# Reshaping a minibinder's interface with PhaC

The target is bacterial PhaC, a PHA synthase, and the sequence here may be just one domain of it.

Target sequence: MKRNFKTLLETIIIALAFAAAAQAGTKPLQLALVDPVQLVSAETSISGLRLNFLYGRNESVEGVDLGLVGLADSSFTGWQYNFLGNISKGDFSGLQMGFVNYAGNAKGLQLGVVNYAGSLKGLQIGLINIIDKGGVLPVMPFINWSF

Starting design, a 94-residue minibinder: DDEELTEEQKEFLKKMDKATKKLGKKILKALKKLIKLIPDKKLQKKLEKLAEKAIKIMVKGWNKVVKKYYKENKDDPEAVENMEKMLEEIEALV

A model of the two together, with the target as the first chain:
């Protein structure tokens, strides 16, 4: 009974998140080959899943982002897992995991080789870690942080 | 059900596949121009080979996913319109 109820609750929560995203005028799915060749225009925000075969671009993305290069012009919230580059020009909250991770204002974790944050509340793990404003040092190998 | 596409729908998917492959070749050509700016010839060759392999894999994956998406959404006018718009964008770039 508890196991079935927890699974049902989790399913309902996921379904409500997708429904809420659709109601907010966002789209739940993006398939991007290379901007501007993508299913949803760059001016539209994604709330759900984005697949970036080469390069995807949207104003804001909330959810899961997978592929080679993913860019959000304003903000990203969630899991950004693009192999070559994860870019949020403005605010970022969550996890960036890829070769290059860039955020204007980051909250959470950047895991990669090169990590850049204009400001950071969280942790950077990589070979080159840059916090423009308020880091322990402007550039540090292996790990950098700001809380 | 998934296999019963009209001749027009089959032709659209063939056009999409062909156009995407052309775009991939054009992107690769542009990347090779940038890679030639690197003074180390050994690194140039490695990056050209990597770029060619990566674009081939991603174009192939894109074609599979887009084909599946089209088959599953062929009765949704908005989805079809978005797909037609993408083909126009690809053709403008090639």

All structures here, and every verdict on whether a change helps or harms binding, are computed rather than measured.

Helix 2 of the binder lays M58, W62, V65 and Y69 across a hydrophobic surface that includes target L31, L33 and F53. Helix 3 sets M86, E89 and I90 against the target's P36 to L39 loop, while E78 forms a salt bridge with target K27. On helix 1, I27 meets target V34.

Each round modifies the parent sequence, meaning the best design so far. Residues belong to the binder unless marked as the target's.

## Helices 2 and 3 around target L51 and V37

Round 1 tries L23->F + Y69->L + M86->E + E89->Y, and predicted binding is far looser than the parent's. No reliable complex emerges. In the parent, Y69 and M86 both rest on target L39, so shrinking one and charging the other may remove useful nonpolar contact.

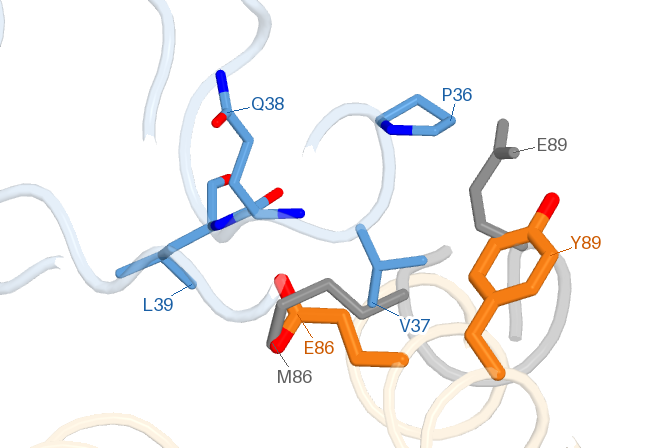
M86->E + E89->Y beside target P36 to L39, with old side chains gray, new ones orange and target residues blue. In every panel, a dashed line is a polar contact in that particular model; only those that persist from model to model count as bonds in the text.

When round 2 introduces G61->L + E89->V, predicted binding improves. On helix 2, glycine only grazed target F53, whereas leucine reaches target L51. On helix 3, valine leaves the glutamate's place at target P36 for target L33 and V37. Both offer nonpolar surface to nonpolar partners. The binder also shifts, bringing T20, L23 and I27 onto target F53 at some cost to the contacts of M58 and W62. This becomes the parent sequence.

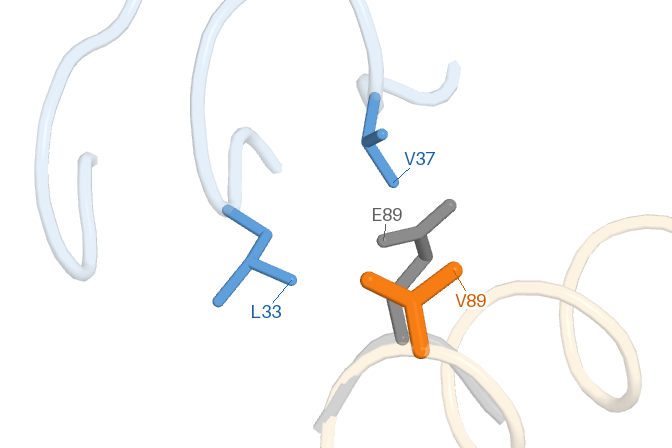
E89->V with target L33 and V37.

If N63->S + V89->E is applied in round 3, binding is expected to stay about level, and the parent is kept. Position 63 has no lasting contact either way. Glutamate returns to target P36, and helix 1 leaves target F53. Since undoing the valine seems to cost little, L61 is the likelier source of the previous gain.

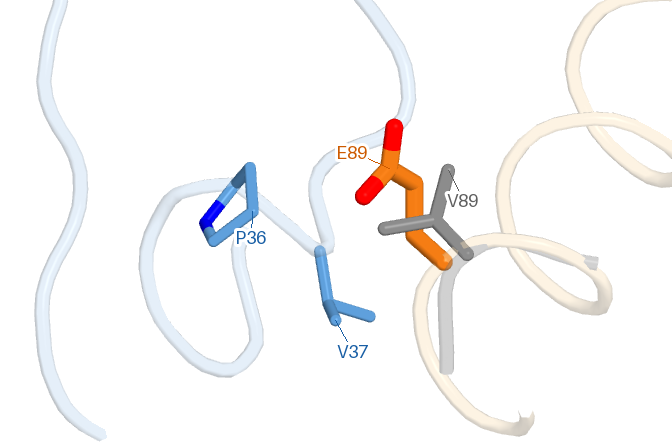
V89->E with target P36 and V37.

In round 4, the L61->R + V89->L variant loses much of the parent's predicted strength. Arginine lies against target F53 instead of target L51, and L89 meets target P36 and V37. The binder shifts much as it did harmlessly in round 3, so a charge on this oily surface is the more plausible culprit.

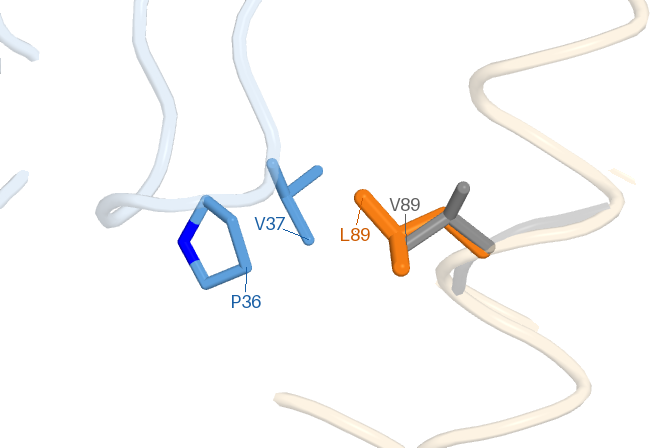
V89->L with target P36 and V37.

## From target F83 across to target L31

In the model, round 5's L31->I + L47->M + L61->A + M83->Q appears to leave the binder far worse at binding. The variant cannot be placed with confidence. In the parent, binder L31 touches target F83 and L84, L61 touches target L51, and binder M83 touches target L31. Disturbing these scattered hydrophobic supports together may be too much.

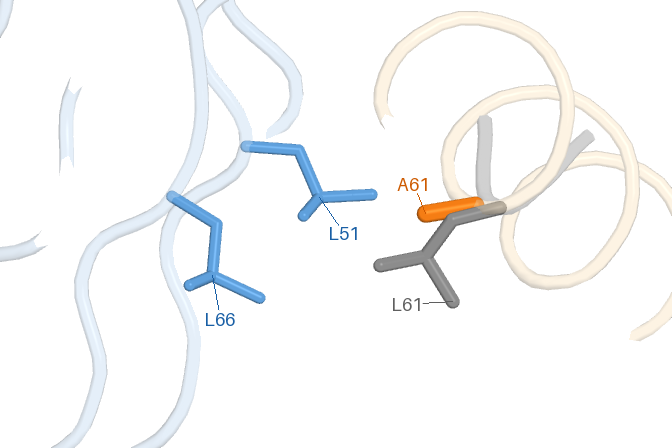
L61->A with target L51 and L66.

Round 6 makes L50->R + L93->E, giving a binder predicted to be much looser. L50 lay against target F83 and L93 skimmed target L33, but neither charged replacement holds a contact, and the binder shifts. Charges probably make poor partners for these hydrocarbon side chains.

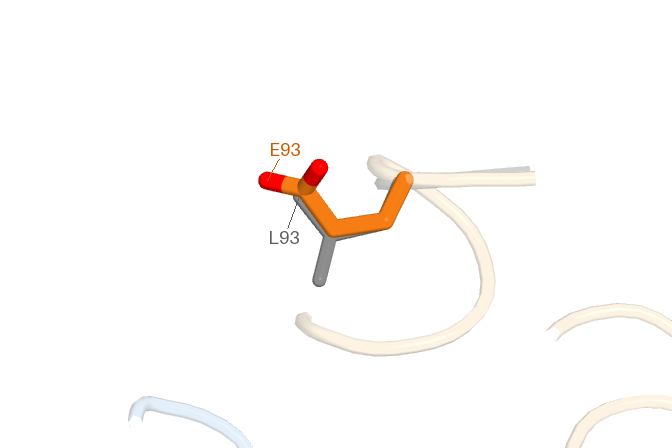
L93->E, with no target residue near enough to draw.

When N82->Q + M83->N enters helix 3 in round 7, predicted binding weakens sharply. There is no trustworthy pose to inspect. N82 only brushed target L39, while binder M83 sat against target L31, which suggests that trading methionine for a short polar amide removes useful packing.

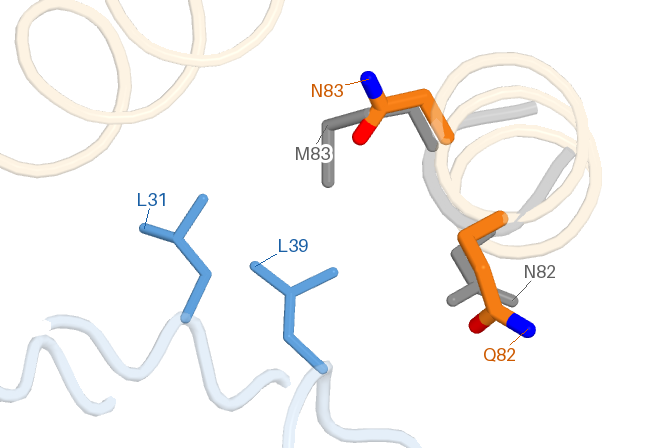
N82->Q + M83->N with target L31 and L39.

If helix 2 takes A51->G + V59->T + L61->Y + V65->L in round 8, binding is expected to fall steeply. Again the placement is uncertain. A51 and V59 met target F83 and F53 respectively, and L61 and V65 shared target L51. Glycine could loosen the helix and the larger side chains could crowd each other, but these effects cannot be separated.

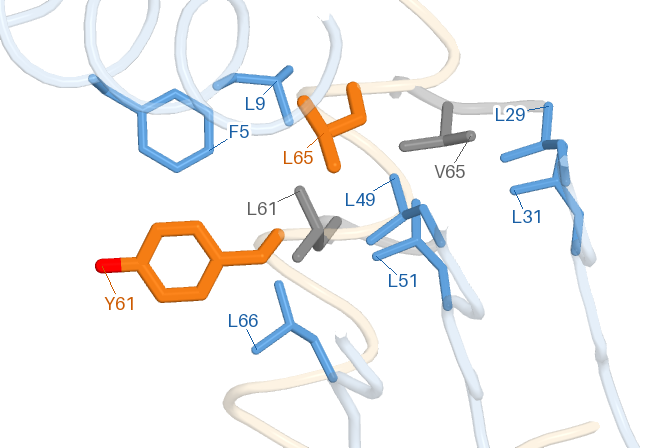
V65->L + L61->Y with target L29, L31, L49 and L51.

## The target's V37 to L39 loop and neighboring strands

In round 9, the modelled interaction of the M86->F + I90->Q variant gains strength. Methionine touched target Q38, whereas phenylalanine spreads over target L31, V37, Q38 and L39. Glutamine keeps the isoleucine's contact with target L33. Elsewhere, W62 gains target L33 and N82 gains target L39, while Y69 leaves target L29. The broad ring plausibly fills this corner better, though neither substitution is tested alone. Both join the parent sequence.

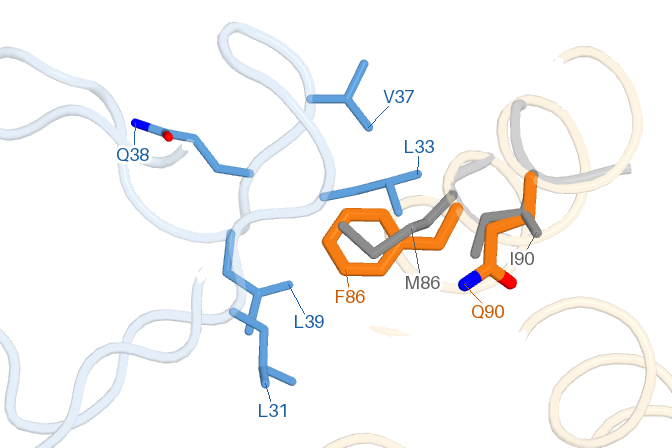
M86->F + I90->Q with target L31, L33 and V37 to L39.

Round 10's V65->H + K85->I appears, in the model, to make a far poorer binder. Valine nestled among target L29, L31 and L51. Histidine instead meets target L49 and L51, and L61 loses its hold on target L51. Position 85 merely grazes target V37 either way, so the likelier problem is a polar ring among leucines.

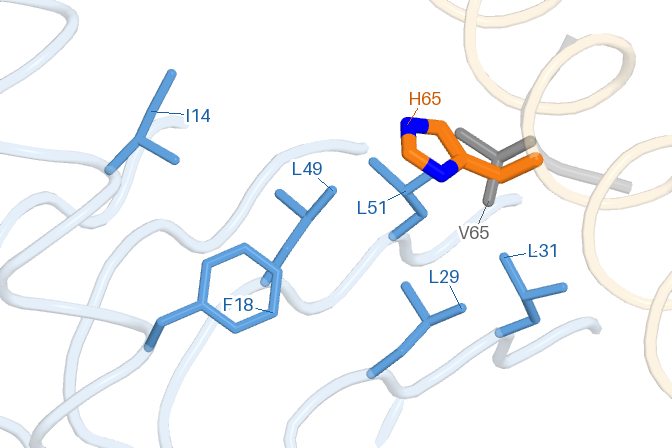
V65->H with target L29, L31, L49 and L51.

Round 11 tests Y69->N + L93->F, and the computed binding is much looser. Asparagine exchanges the tyrosine's contacts at target L31 and L39 for target F18 and L29. Position 93 goes from brushing target L54 to resting on target V34, which may not repay the loss of the tyrosine ring.

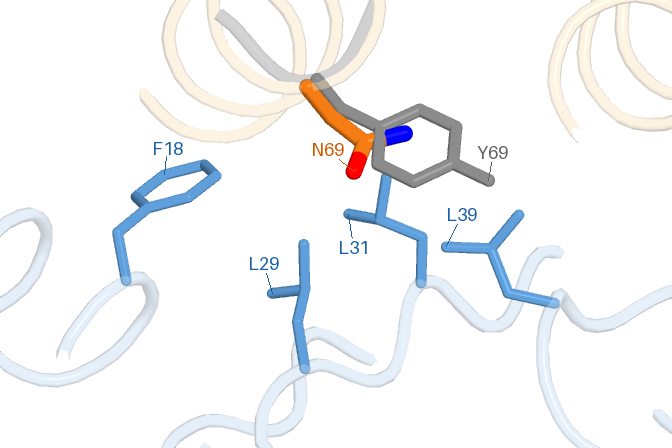
Y69->N with target F18, L29, L31 and L39.

## Helices 1 and 2 around target F53

When round 12 introduces L23->M + L50->Y, predicted binding weakens. Methionine keeps target F53 and adds target L33 and L54, while tyrosine retains the leucine's contact with target F83. W62 loses target L33, but the contacts do not clearly explain the decline.

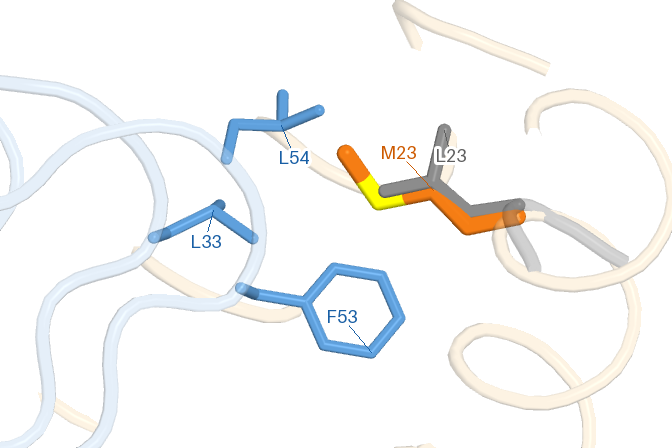
L23->M with target L33, F53 and L54.

If T20->I + W62->M is applied in round 13, binding is expected to drop greatly. No dependable complex results. T20 touched only target F53, whereas W62 spanned target L31, A32, L33, L51 and F53. A slender, flexible methionine probably cannot replace that wide indole surface.

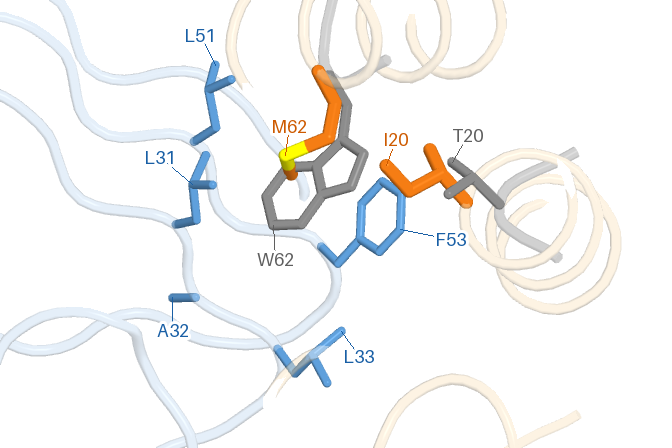
W62->M + T20->I with target L31 to L33, L51 and F53.

In round 14, the L61->A + V65->A variant loses predicted strength against the parent. A61 hardly reaches target L51, and A65 keeps target L31 but gives up target L29 and L51. Alanine suits a helix, yet seems too short to fill this space.

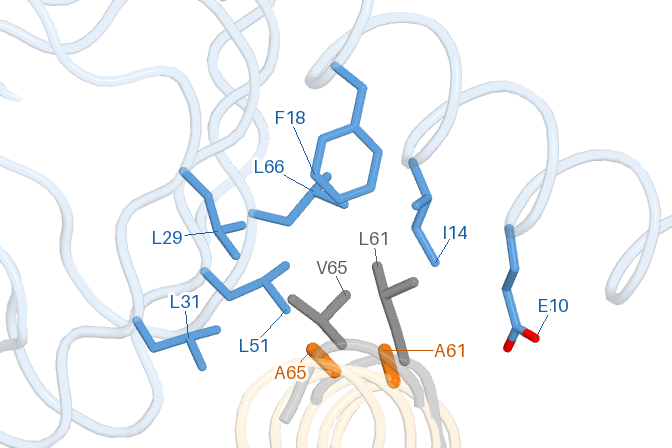
V65->A + L61->A with target L29, L31 and L51.

## Along helix 2, from target Y81 to target F18

In the model, round 15's I27->V + A54->W + M58->I + N82->K appears to leave the binder better at binding. Alanine touched only target F83. Tryptophan covers target L66, G67, Y81 and F83 and hydrogen bonds to the backbone of target G67, where the lack of a side chain may make room for the ring. I58 keeps target F53 and G67 while trading target L68 for L66. The smaller V27 retains target L68 but releases target F53 and L54. K82 stays against target L39 and adds a hydrogen bond to its backbone.

Elsewhere, binder L31 gains target L68 and I38 gains target F99, while L50 leaves target F83 and F86 leaves target L39. The credit belongs to the whole set, which is carried into the parent sequence.

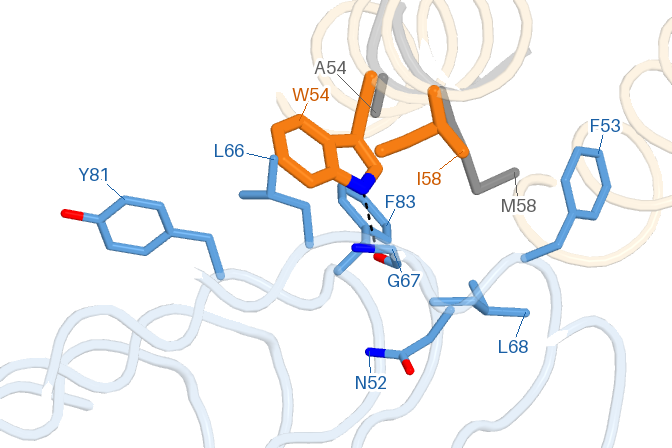
M58->I + A54->W with target F53, L66 to L68, Y81 and F83.

Round 16 tries T20->I + W62->H, and the binder is predicted to be far looser. Position 20 stays on target F53, but histidine keeps only target L31 from the tryptophan's footprint. This again suggests a need for tryptophan, although T20->I accompanies both of its replacements and could contribute.

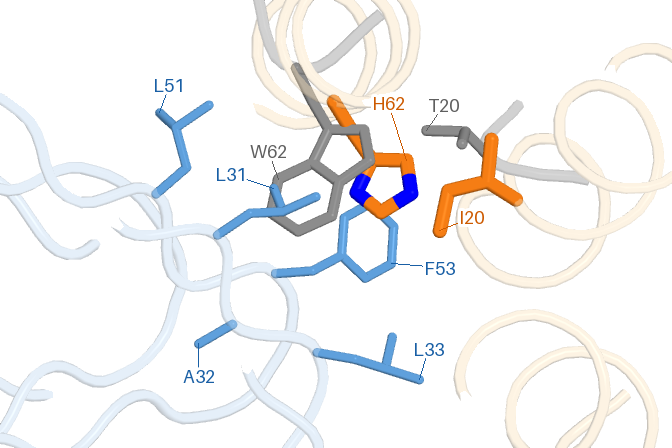
W62->H + T20->I with target L31 to L33, L51 and F53.

When round 17 introduces L34->V + V65->I + E72->P + F86->L, predicted binding is greatly weakened. L86 holds target V37 but loses target L31 and Q38, and I65 swaps target F18 for L49. Position 34 remains out of contact, while contacts with target L68 and F99 disappear elsewhere. Proline, replacing a glutamate that skimmed target F18, may also distort helix 2.

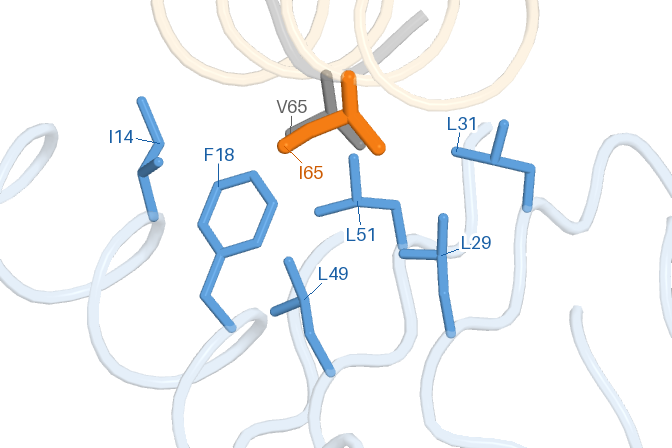
V65->I with target F18, L29, L31, L49 and L51.

## The interface as a whole

The best design comes from round 15 and is predicted to bind far better than the start. It carries I27->V + A54->W + M58->I + G61->L + N82->K + M86->F + E89->V + I90->Q.

Final sequence: DDEELTEEQKEFLKKMDKATKKLGKKVLKALKKLIKLIPDKKLQKKLEKLAEKWIKIIVKLWNKVVKKYYKENKDDPEAVEKMEKFLEVQEALV

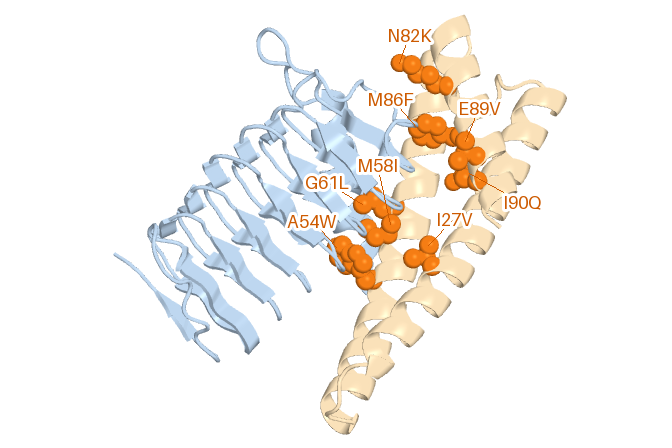
The final complex, with the target pale blue, the binder pale orange and side chains that differ from the start as orange spheres.

The predictions favor a broad hydrophobic face centered on helix 2. They favor tryptophan at 62 across target L31 to L33, L51 and F53, with medium aliphatic side chains, L61 and V65, against the target's leucines. Aromatic rings extend that face: W54 near target G67 and Y81, Y69 at target L39, and F86 between target L31 and V37. Polar links supplement the packing, namely hydrogen bonds from W54 and K82 to the target backbone and a salt bridge from K64 to target E10. Position 89 appears to accept either valine or glutamate.

Because substitutions came in groups, these preferences are inferences. The predictions disfavor variants that shrink the rings at 62, 69 or 86, cut 61 and 65 back to alanine, or put charged or polar side chains at binder positions 50, 61, 65 or 83.